Designing a nanobody against a Pseudomonas DUF4102 domain-containing protein

This site asks a binder to handle several kinds of chemistry at once. It has strands whose backbone groups can take hydrogen-bond partners, nonpolar patches that can be shielded from water, and positive charges that are costly to bury unpaired. The target is a DUF4102 domain-containing protein from Pseudomonas, possibly just one domain of it, and the binder is a 126-residue nanobody (VHH).

Target sequence: MRVGCVCSLTTKTVEKIIRAGLAGMTNDGDGLYLKVGRSGGASWIFRYKIAGKSRDMGLGGSPEVSLAKAREKAAEARSRSAHQS

Starting nanobody: QVQLVESGGGLVQPGGSLRLSCAASGSTYEYSVMGWYRQAPGKQRELVAHIFLETFILYADSVKGRFTISRDNAKNTVYLQMNSLKPEDTAVYYCNEYEGGFDPERLQRPEAARSWGQGTQVTVSS

Modelled complex:
Amino acid sequence: MRVGCVCSLTTKTVEKIIRAGLAGMTNDGDGLYLKVGRSGGASWIFRYKIAGKSRDMGLGGSPEVSLAKAREKAAEARSRSAHQS
Amino acid sequence: QVQLVESGGGLVQPGGSLRLSCAASGSTYEYSVMGWYRQAPGKQRELVAHIFLETFILYADSVKGRFTISRDNAKNTVYLQMNSLKPEDTAVYYCNEYEGGFDPERLQRPEAARSWGQGTQVTVSS
């Protein structure tokens, strides 16, 4: 993978993406994504790799889990993944 | 369906500049991920750049610092400003569109794109 990303959410862009209601995933960096489902509901996902395959872990829903809290949860999950190997 | 029409290709000397445009027609352009792939003779299509909203941008390392992607939502148009062009930039440049948010892994998969333009030739030759 030989690409560079300028991708970092803000609370303003989170609100805009959710308001648009478009299903999909938007990267924040370091494995954190905002996922919008087909019904318009939103959740936070931590994506990581095991043996070259991507895997997703749910970190809770938006807005109950804020962007700041989602980043904290992703950092914790990242640390646990590193220690369990 | 989104229809994509590229323009702005041509012949240019090394070190020169070109600006490509991709006009999109249809609904949902603002909330689509728009961008560019290129294909040189005998090679696979390769990612160049993609943009979502105005602030989520992905570049291939080979063009970073020389190419700039931007969009004008009022005109439903995505631009690729190409500076410091090199012979290895010679290719057909294709505009494409993805639905489903800004996911760099998915954007590197050309088969996941929803729509493609017809392409515009860029030739960099002395």

Residues are numbered sequentially along each chain, without an antibody numbering scheme. All structures and binding effects here come from computation, not experiment.

At the start, the nanobody's CDR2 residues I57 and Y59 and framework residue D61 form backbone hydrogen bonds with the target's N-terminal segment. In CDR1, Y31 lies against a target helix. In CDR3, F102 contacts target C5 and C7, while D103 and E105 pair with target R47. Each step changes the template, meaning the best design so far, and is compared with it. Changes are always in the nanobody, and target residues are labelled as such.

Step 1. A112→G leaves predicted binding essentially unchanged. Neither residue at this CDR3 position keeps a lasting contact with the target, so the deleted methyl group probably does little for the interface. The template keeps its alanine.

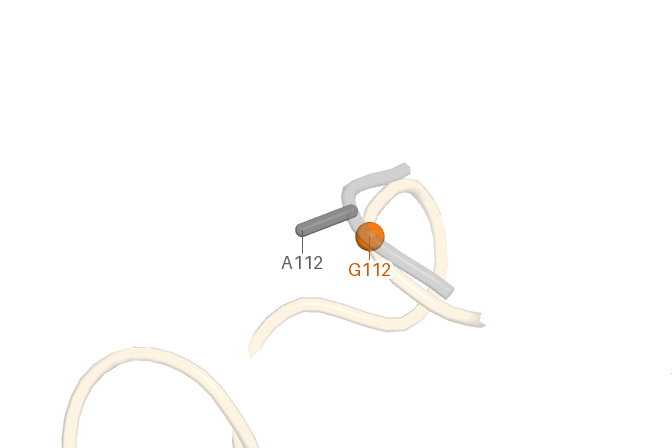
A112→G, with the old side chain in gray and the new one in orange; target residues, blue in these close-ups, are too distant to be drawn here. Dashes in these pictures mark polar contacts in a single prediction; the discussion ignores those that don't recur across predictions.

Step 2. Y59→L comes out ahead in the prediction. Both residues make the same backbone hydrogen bond with target G4, so the differences lie elsewhere. Nanobody L53 now touches target T13 and F102 gains a backbone hydrogen bond to target T26, while Y31 loses target L22. Replacing the aromatic ring may let the loops settle differently, though the link is indirect. L59 enters the template.

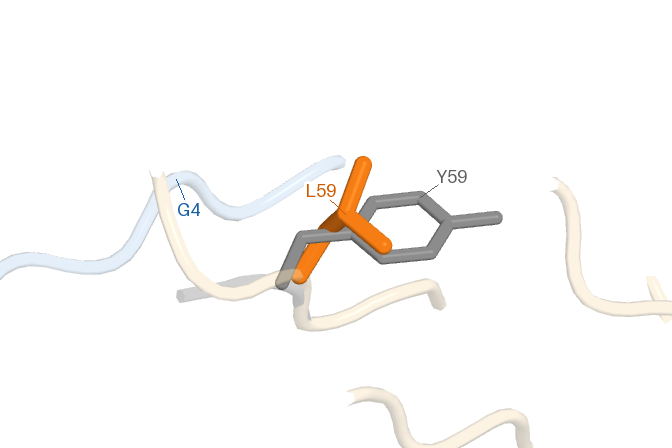
Y59→L beside target G4.

Step 3. With Q108→W, predicted binding is much weaker. The CDR3 glutamine rests against target V3, and tryptophan keeps that contact while also reaching target M1. However, nanobody E30 loses its salt bridge with target K16, and F102 loses its bond to target T26. The large indole may gain its local contact by displacing the rest of the binder. Q108 stays.

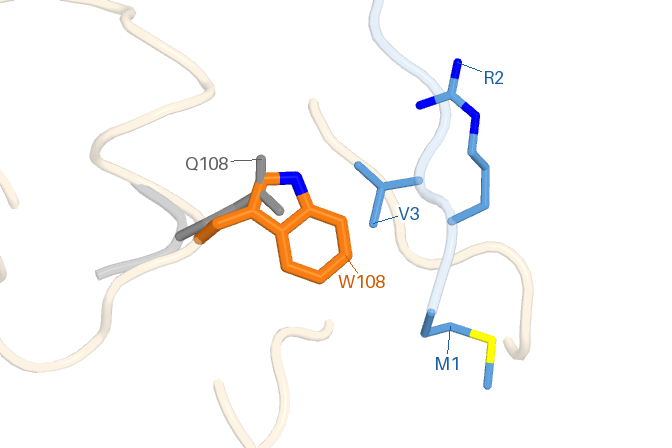
Q108→W with target M1, R2 and V3.

Step 4. Y31→F makes no real difference to the prediction. Tyrosine lies against K16 and A20 of the target helix, and phenylalanine covers both and adds target L22, although F102's bond to target T26 disappears. The hydroxyl seems dispensable on this largely nonpolar patch. The template is unchanged.

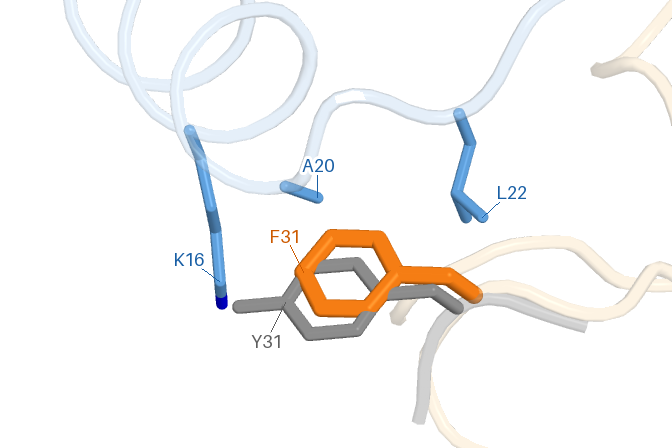
Y31→F with target K16, A20 and L22.

Step 5. F102→W gives a predicted loss. The backbone bonds to target M25 and N27 survive, but tryptophan gives up phenylalanine's contacts with target C5 and C7 and its bond to target T26. The nanobody's hold on the N-terminal segment also loosens: I57 loses target V6, L58 loses target C5 and framework E46 loses target M1. Y31 regains target L22, but the indole seems a poor fit where the phenyl ring sat. F102 is retained.

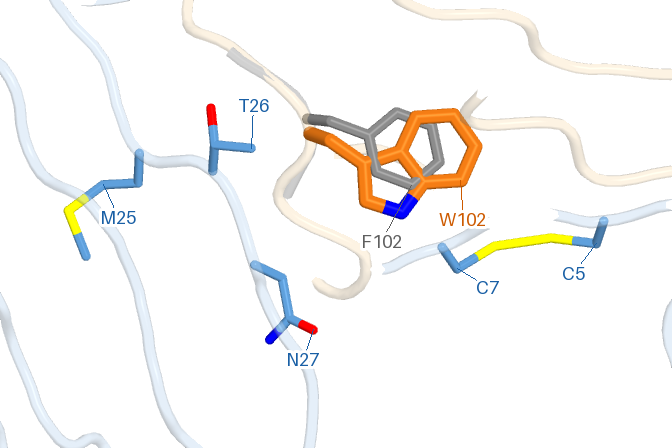
F102→W with target C5, C7, M25, T26 and N27.

Step 6. I57→P falls far behind in the prediction. Isoleucine's backbone hydrogen-bonds to target V6, whereas the variant cannot be placed on the target with confidence. Proline has no amide hydrogen to donate and restricts the backbone's shape, either of which could disrupt this strand pairing. The template keeps I57.

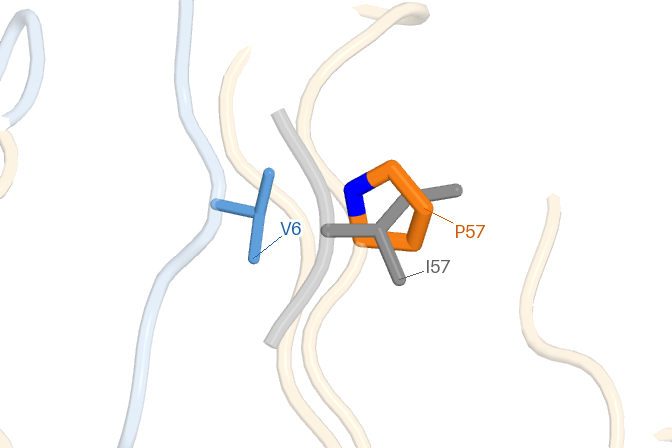
I57→P beside target V6.

Step 7. L59→I, G100→L and F102→L together produce a large predicted loss. In the template, L59 bonds to the backbone of target G4 and G100 to that of target M25, while F102 sits against the target's C5 and C7. No reliable complex emerges for the variant. Adding bulk at the glycine and removing the ring are both plausible causes, but this step cannot separate the changes. None is kept.

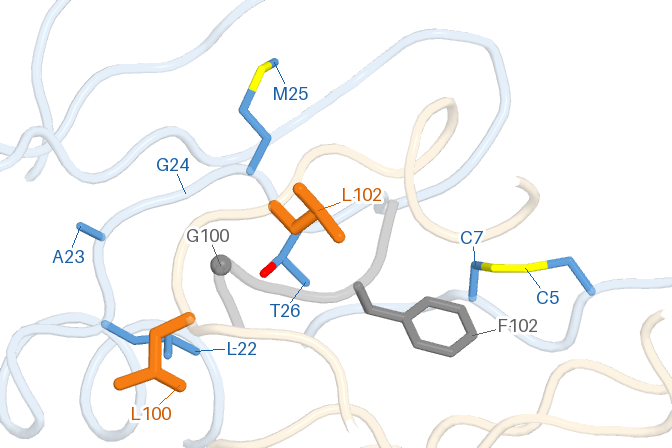
F102→L and G100→L, with the variant laid onto the earlier design's pose, near target C5, C7 and L22 through T26.

Step 8. Combining Y31→K, T55→S and G100→V makes predicted binding much weaker. Lysine gives up the ring's contacts with target K16 and A20 and only grazes target L22. Serine, like the threonine it replaces, is marginal to the interface. Valine touches target L22 but lacks glycine's backbone bond to target M25. Although F102 gains contact with target T26, the nanobody's E30, F52 and L53 lose their helix partners, target K16, I17 and T13. A positive charge near target K16 and a branched residue in CDR3 could each contribute. The template stands.

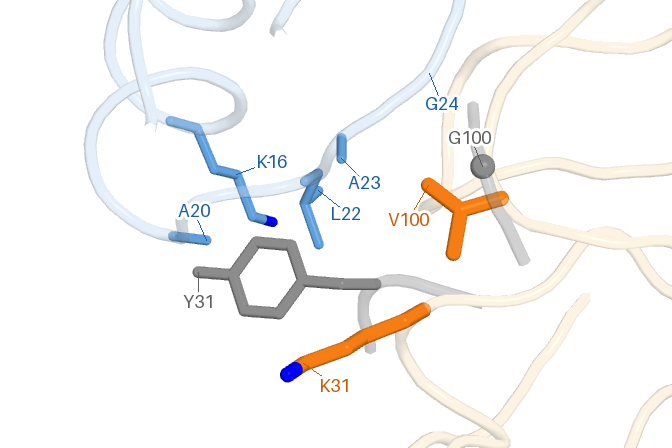
G100→V and Y31→K with target K16, A20, L22, A23 and G24.

Step 9. A large predicted loss follows L58→Y. This CDR2 leucine fits against target V3 and C5, whereas tyrosine merely brushes target G4 and V6. The neighbouring L59 loses its backbone bond to target G4, and the E30 salt bridge and E46 contact go too, though Y31 reaches target L22. The long, rigid side chain probably cannot fit while the strands stay paired. L58 remains.

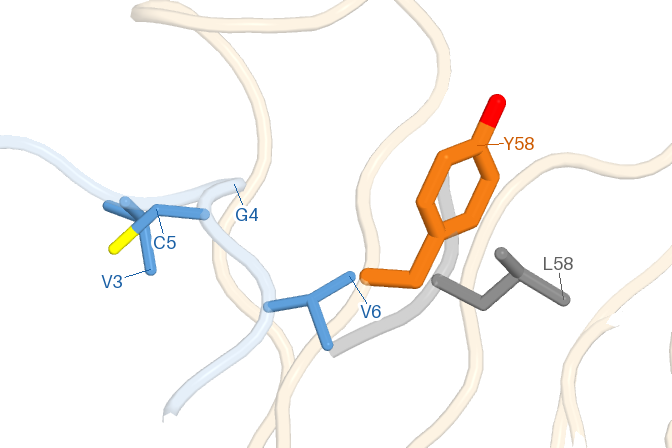
L58→Y with target V3 through V6.

Step 10. L59→I comes out level with the template in the prediction. The backbone bond to target G4 persists, and no other contact shifts. Since isoleucine is tolerated alone, the loss in step 7 more likely comes from the CDR3 changes or from the combination. The template keeps L59.

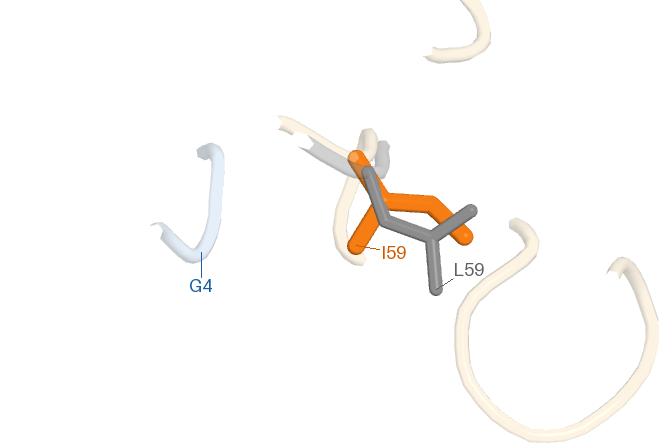
L59→I beside target G4.

Step 11. V33→I yields a predicted gain. Neither side chain at this CDR1 position makes persistent contact with the target, yet the interface rearranges. Nanobody G101 gains a backbone bond to target A23 as G100 loses its bond to target M25. Y31 picks up target L22 and D103 picks up target M25, while E30's salt bridge and L53's contact with target I17 are lost. The extra carbon may alter how the nanobody supports its own loops, but the contacts do not establish why this helps. I33 is carried forward.

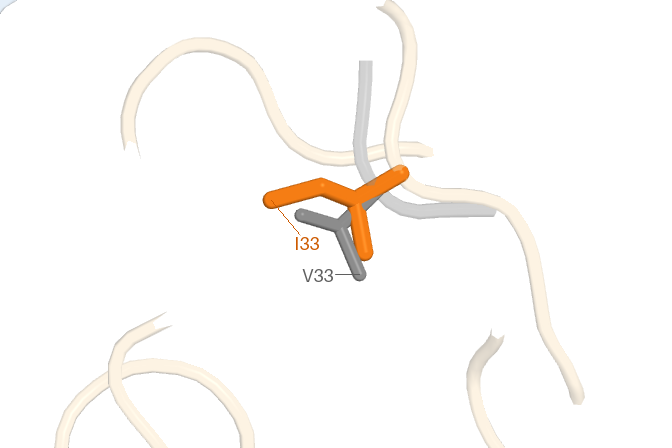
V33→I, with no target residue near enough to be drawn.

Step 12. F56→R, L59→F and D103→W come out far behind in the prediction, and the variant's placement is uncertain. In the template, F56 covers target C7, S8, L9 and T26, L59 pairs with target G4, and D103 forms a salt bridge with target R47. The changes bring charge to a fairly nonpolar patch, restore a ring at position 59 and remove an ion pair. Their separate costs are unknown, and all are dropped.

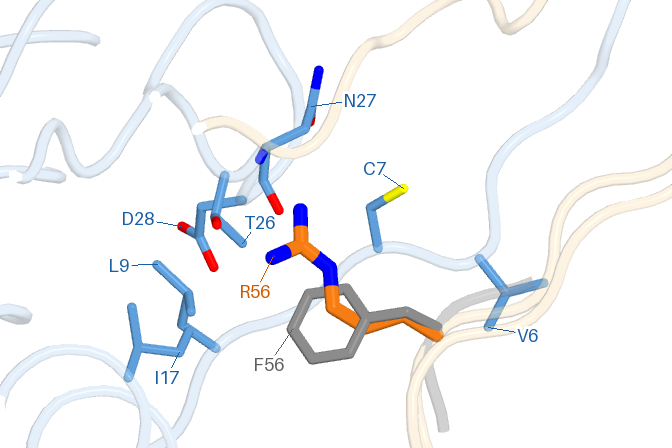
F56→R, with the variant laid onto the earlier design's pose, near target C7, L9, I17 and T26.

Step 13. After I57→T, predicted binding is about the same. Threonine preserves the backbone bond to target V6. Alongside the proline result, this suggests that the position needs a strand-compatible backbone more than a hydrophobic side chain. I57 stays in the template.

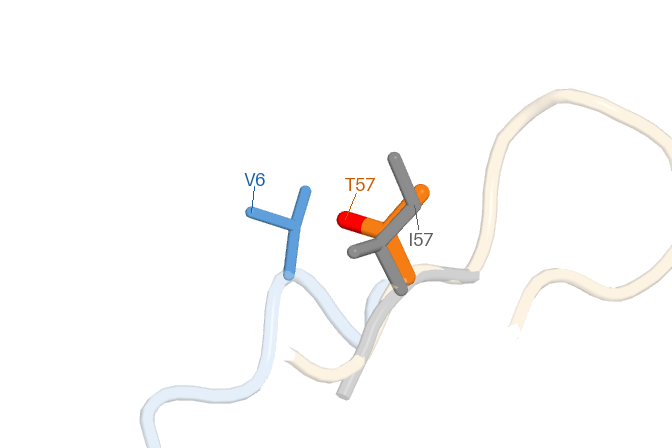
I57→T beside target V6.

Step 14. Y31→W, F52→M and D103→K bring a large predicted loss, with no dependable model of the complex. In the template, Y31 contacts target A20 and L22, and F52 contacts target I17 and L22. The changes reshape this aromatic cover and replace the acidic partner of target R47 with a like charge. Repulsion is a reasonable suspect, but it is not tested alone. The template is unchanged.

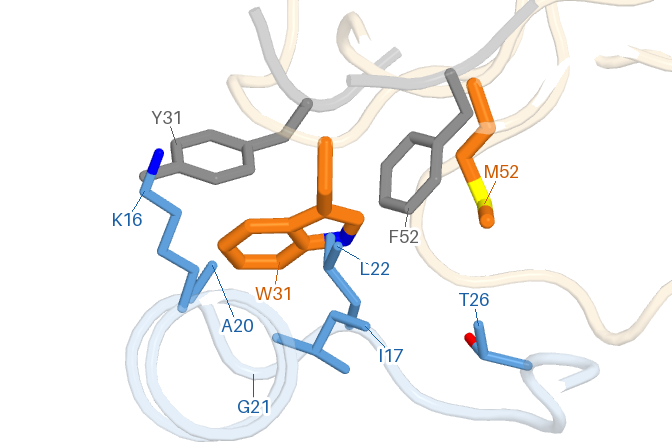
Y31→W and F52→M, with the variant laid onto the earlier design's pose, near target K16, I17, A20 and L22.

Step 15. With G100→L, the design comes out far behind in the prediction. Glycine only skims target L22 and A23, yet the leucine variant has no well-defined binding position. Glycine may be needed because space is tight, or because it allows a backbone turn that other residues resist. Either would fit steps 7 and 8, where leucine and valine occupy this position. G100 is retained.

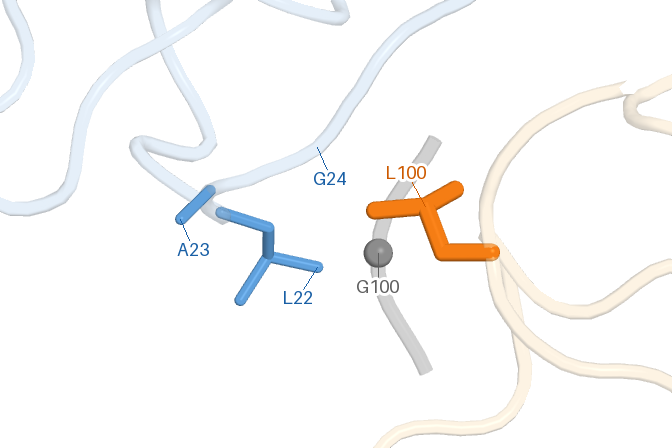
G100→L with target L22, A23 and G24.

Step 16. T28→I, Y31→F and L59→T together make predicted binding stronger. Position 28 in CDR1 has no stable target contact before or after. F31 adds target K16 to tyrosine's contacts with target A20 and L22, T59 keeps the backbone bond to target G4, and E30 recovers its salt bridge with target K16. Closer engagement of the helix may explain the gain. No single change can take the credit, especially as Y31→F alone is neutral on the earlier template in step 4. All three enter the template.

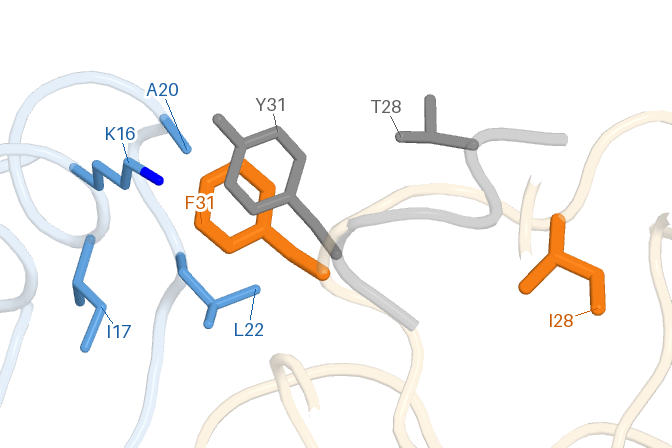
Y31→F and T28→I with target K16, I17, A20 and L22.

Step 17. F102→Y leaves predicted binding much weaker. Phenylalanine lies against target C5 and C7 while its backbone bonds to target M25, T26 and N27, but the tyrosine variant cannot be positioned reliably. The added hydroxyl may lack room or a polar partner. Together with the tryptophan and leucine variants, this suggests a space closely matched to a plain phenyl ring. F102 stays.

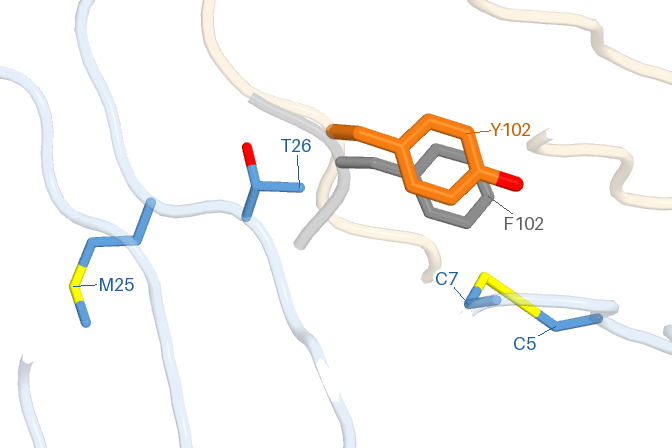
F102→Y with target C5, C7, M25 and T26.

Step 18. G100→L, now on the updated template, gives a large predicted loss. Glycine's light contact with target L22 and A23 again gives way to an uncertain complex. The changes from step 16 apparently do nothing to accommodate leucine here, and glycine is kept.

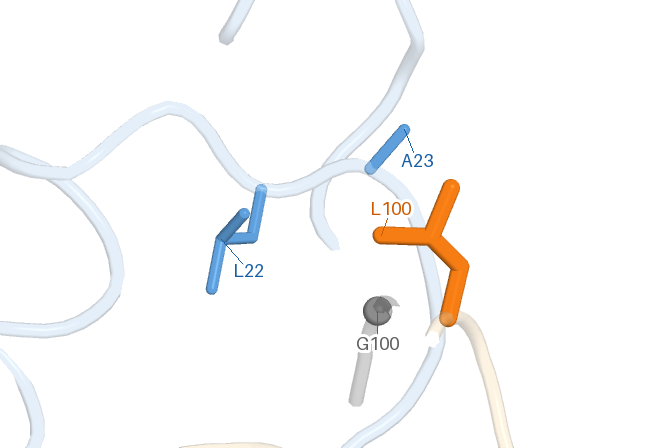
G100→L with target L22 and A23.

Step 19. G101→K comes out far behind in the prediction. This CDR3 glycine makes a backbone bond with target A23, and the lysine variant has no trustworthy bound arrangement. A long, charged side chain may crowd the target or disturb the turn leading into F102. The template keeps G101.

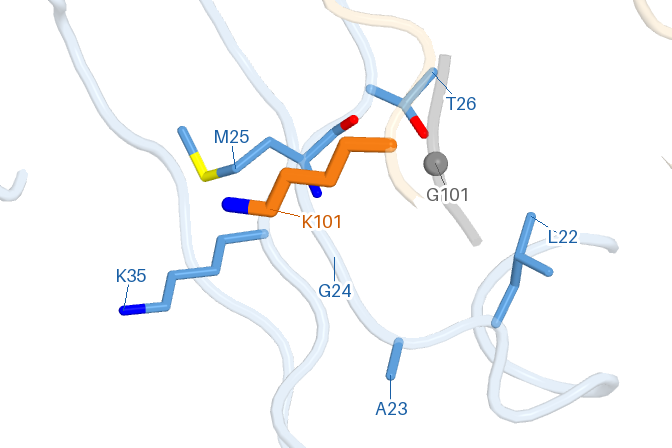
G101→K, with the variant laid onto the earlier design's pose, near target L22 through T26 and K35.

The best design overall is the template from step 16, which differs from the start by T28→I, Y31→F, V33→I and Y59→T. Its predicted binding is much stronger than the starting nanobody's, and its interface is modelled with confidence.

Final nanobody: QVQLVESGGGLVQPGGSLRLSCAASGSIYEFSIMGWYRQAPGKQRELVAHIFLETFILTADSVKGRFTISRDNAKNTVYLQMNSLKPEDTAVYYCNEYEGGFDPERLQRPEAARSWGQGTQVTVSS

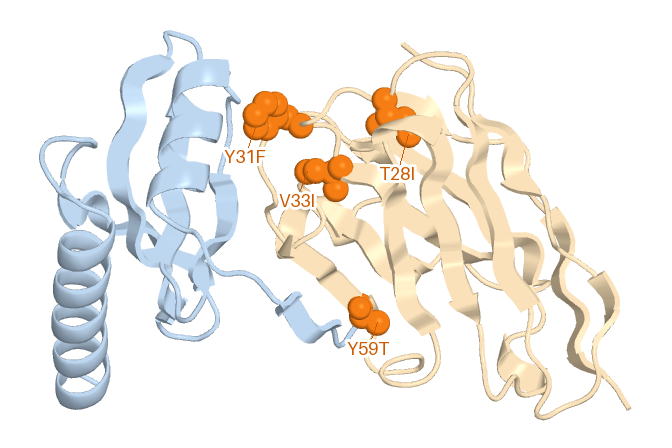
The whole final complex, with the target in pale blue, the binder in pale orange and the side chains that differ from the start as orange spheres.

The predictions favor a binder that pairs with this target's backbone and fits closely against its small nonpolar patches. Nanobody positions 57, 59 and 61 bond to target V6, G4 and R2. Isoleucine or threonine serves at 57, and leucine or isoleucine does better than tyrosine at 59, where threonine also appears in the best design. Between them, leucine at 58 suits target V3 and C5. In CDR3, the favored arrangement is glycine at 100 and 101 followed by phenylalanine at 102, which bonds to the target's M25–N27 strand and rests its ring against target C5 and C7.

Around this core, the best design uses phenylalanines at 31, 52 and 56 to cover the target helix and nearby loops, and acidic residues at 30, 103 and 105 to meet target K16 and R47. Tyrosine also serves at 31, but the other assignments are either untested or changed only in combination. Isoleucine at 33 gives a predicted gain without steadily touching the target. The predictions argue against proline at 57, side chains larger than glycine's at 100 or 101, bulky aromatics at 58 or 108, and any enlargement of the ring at 102.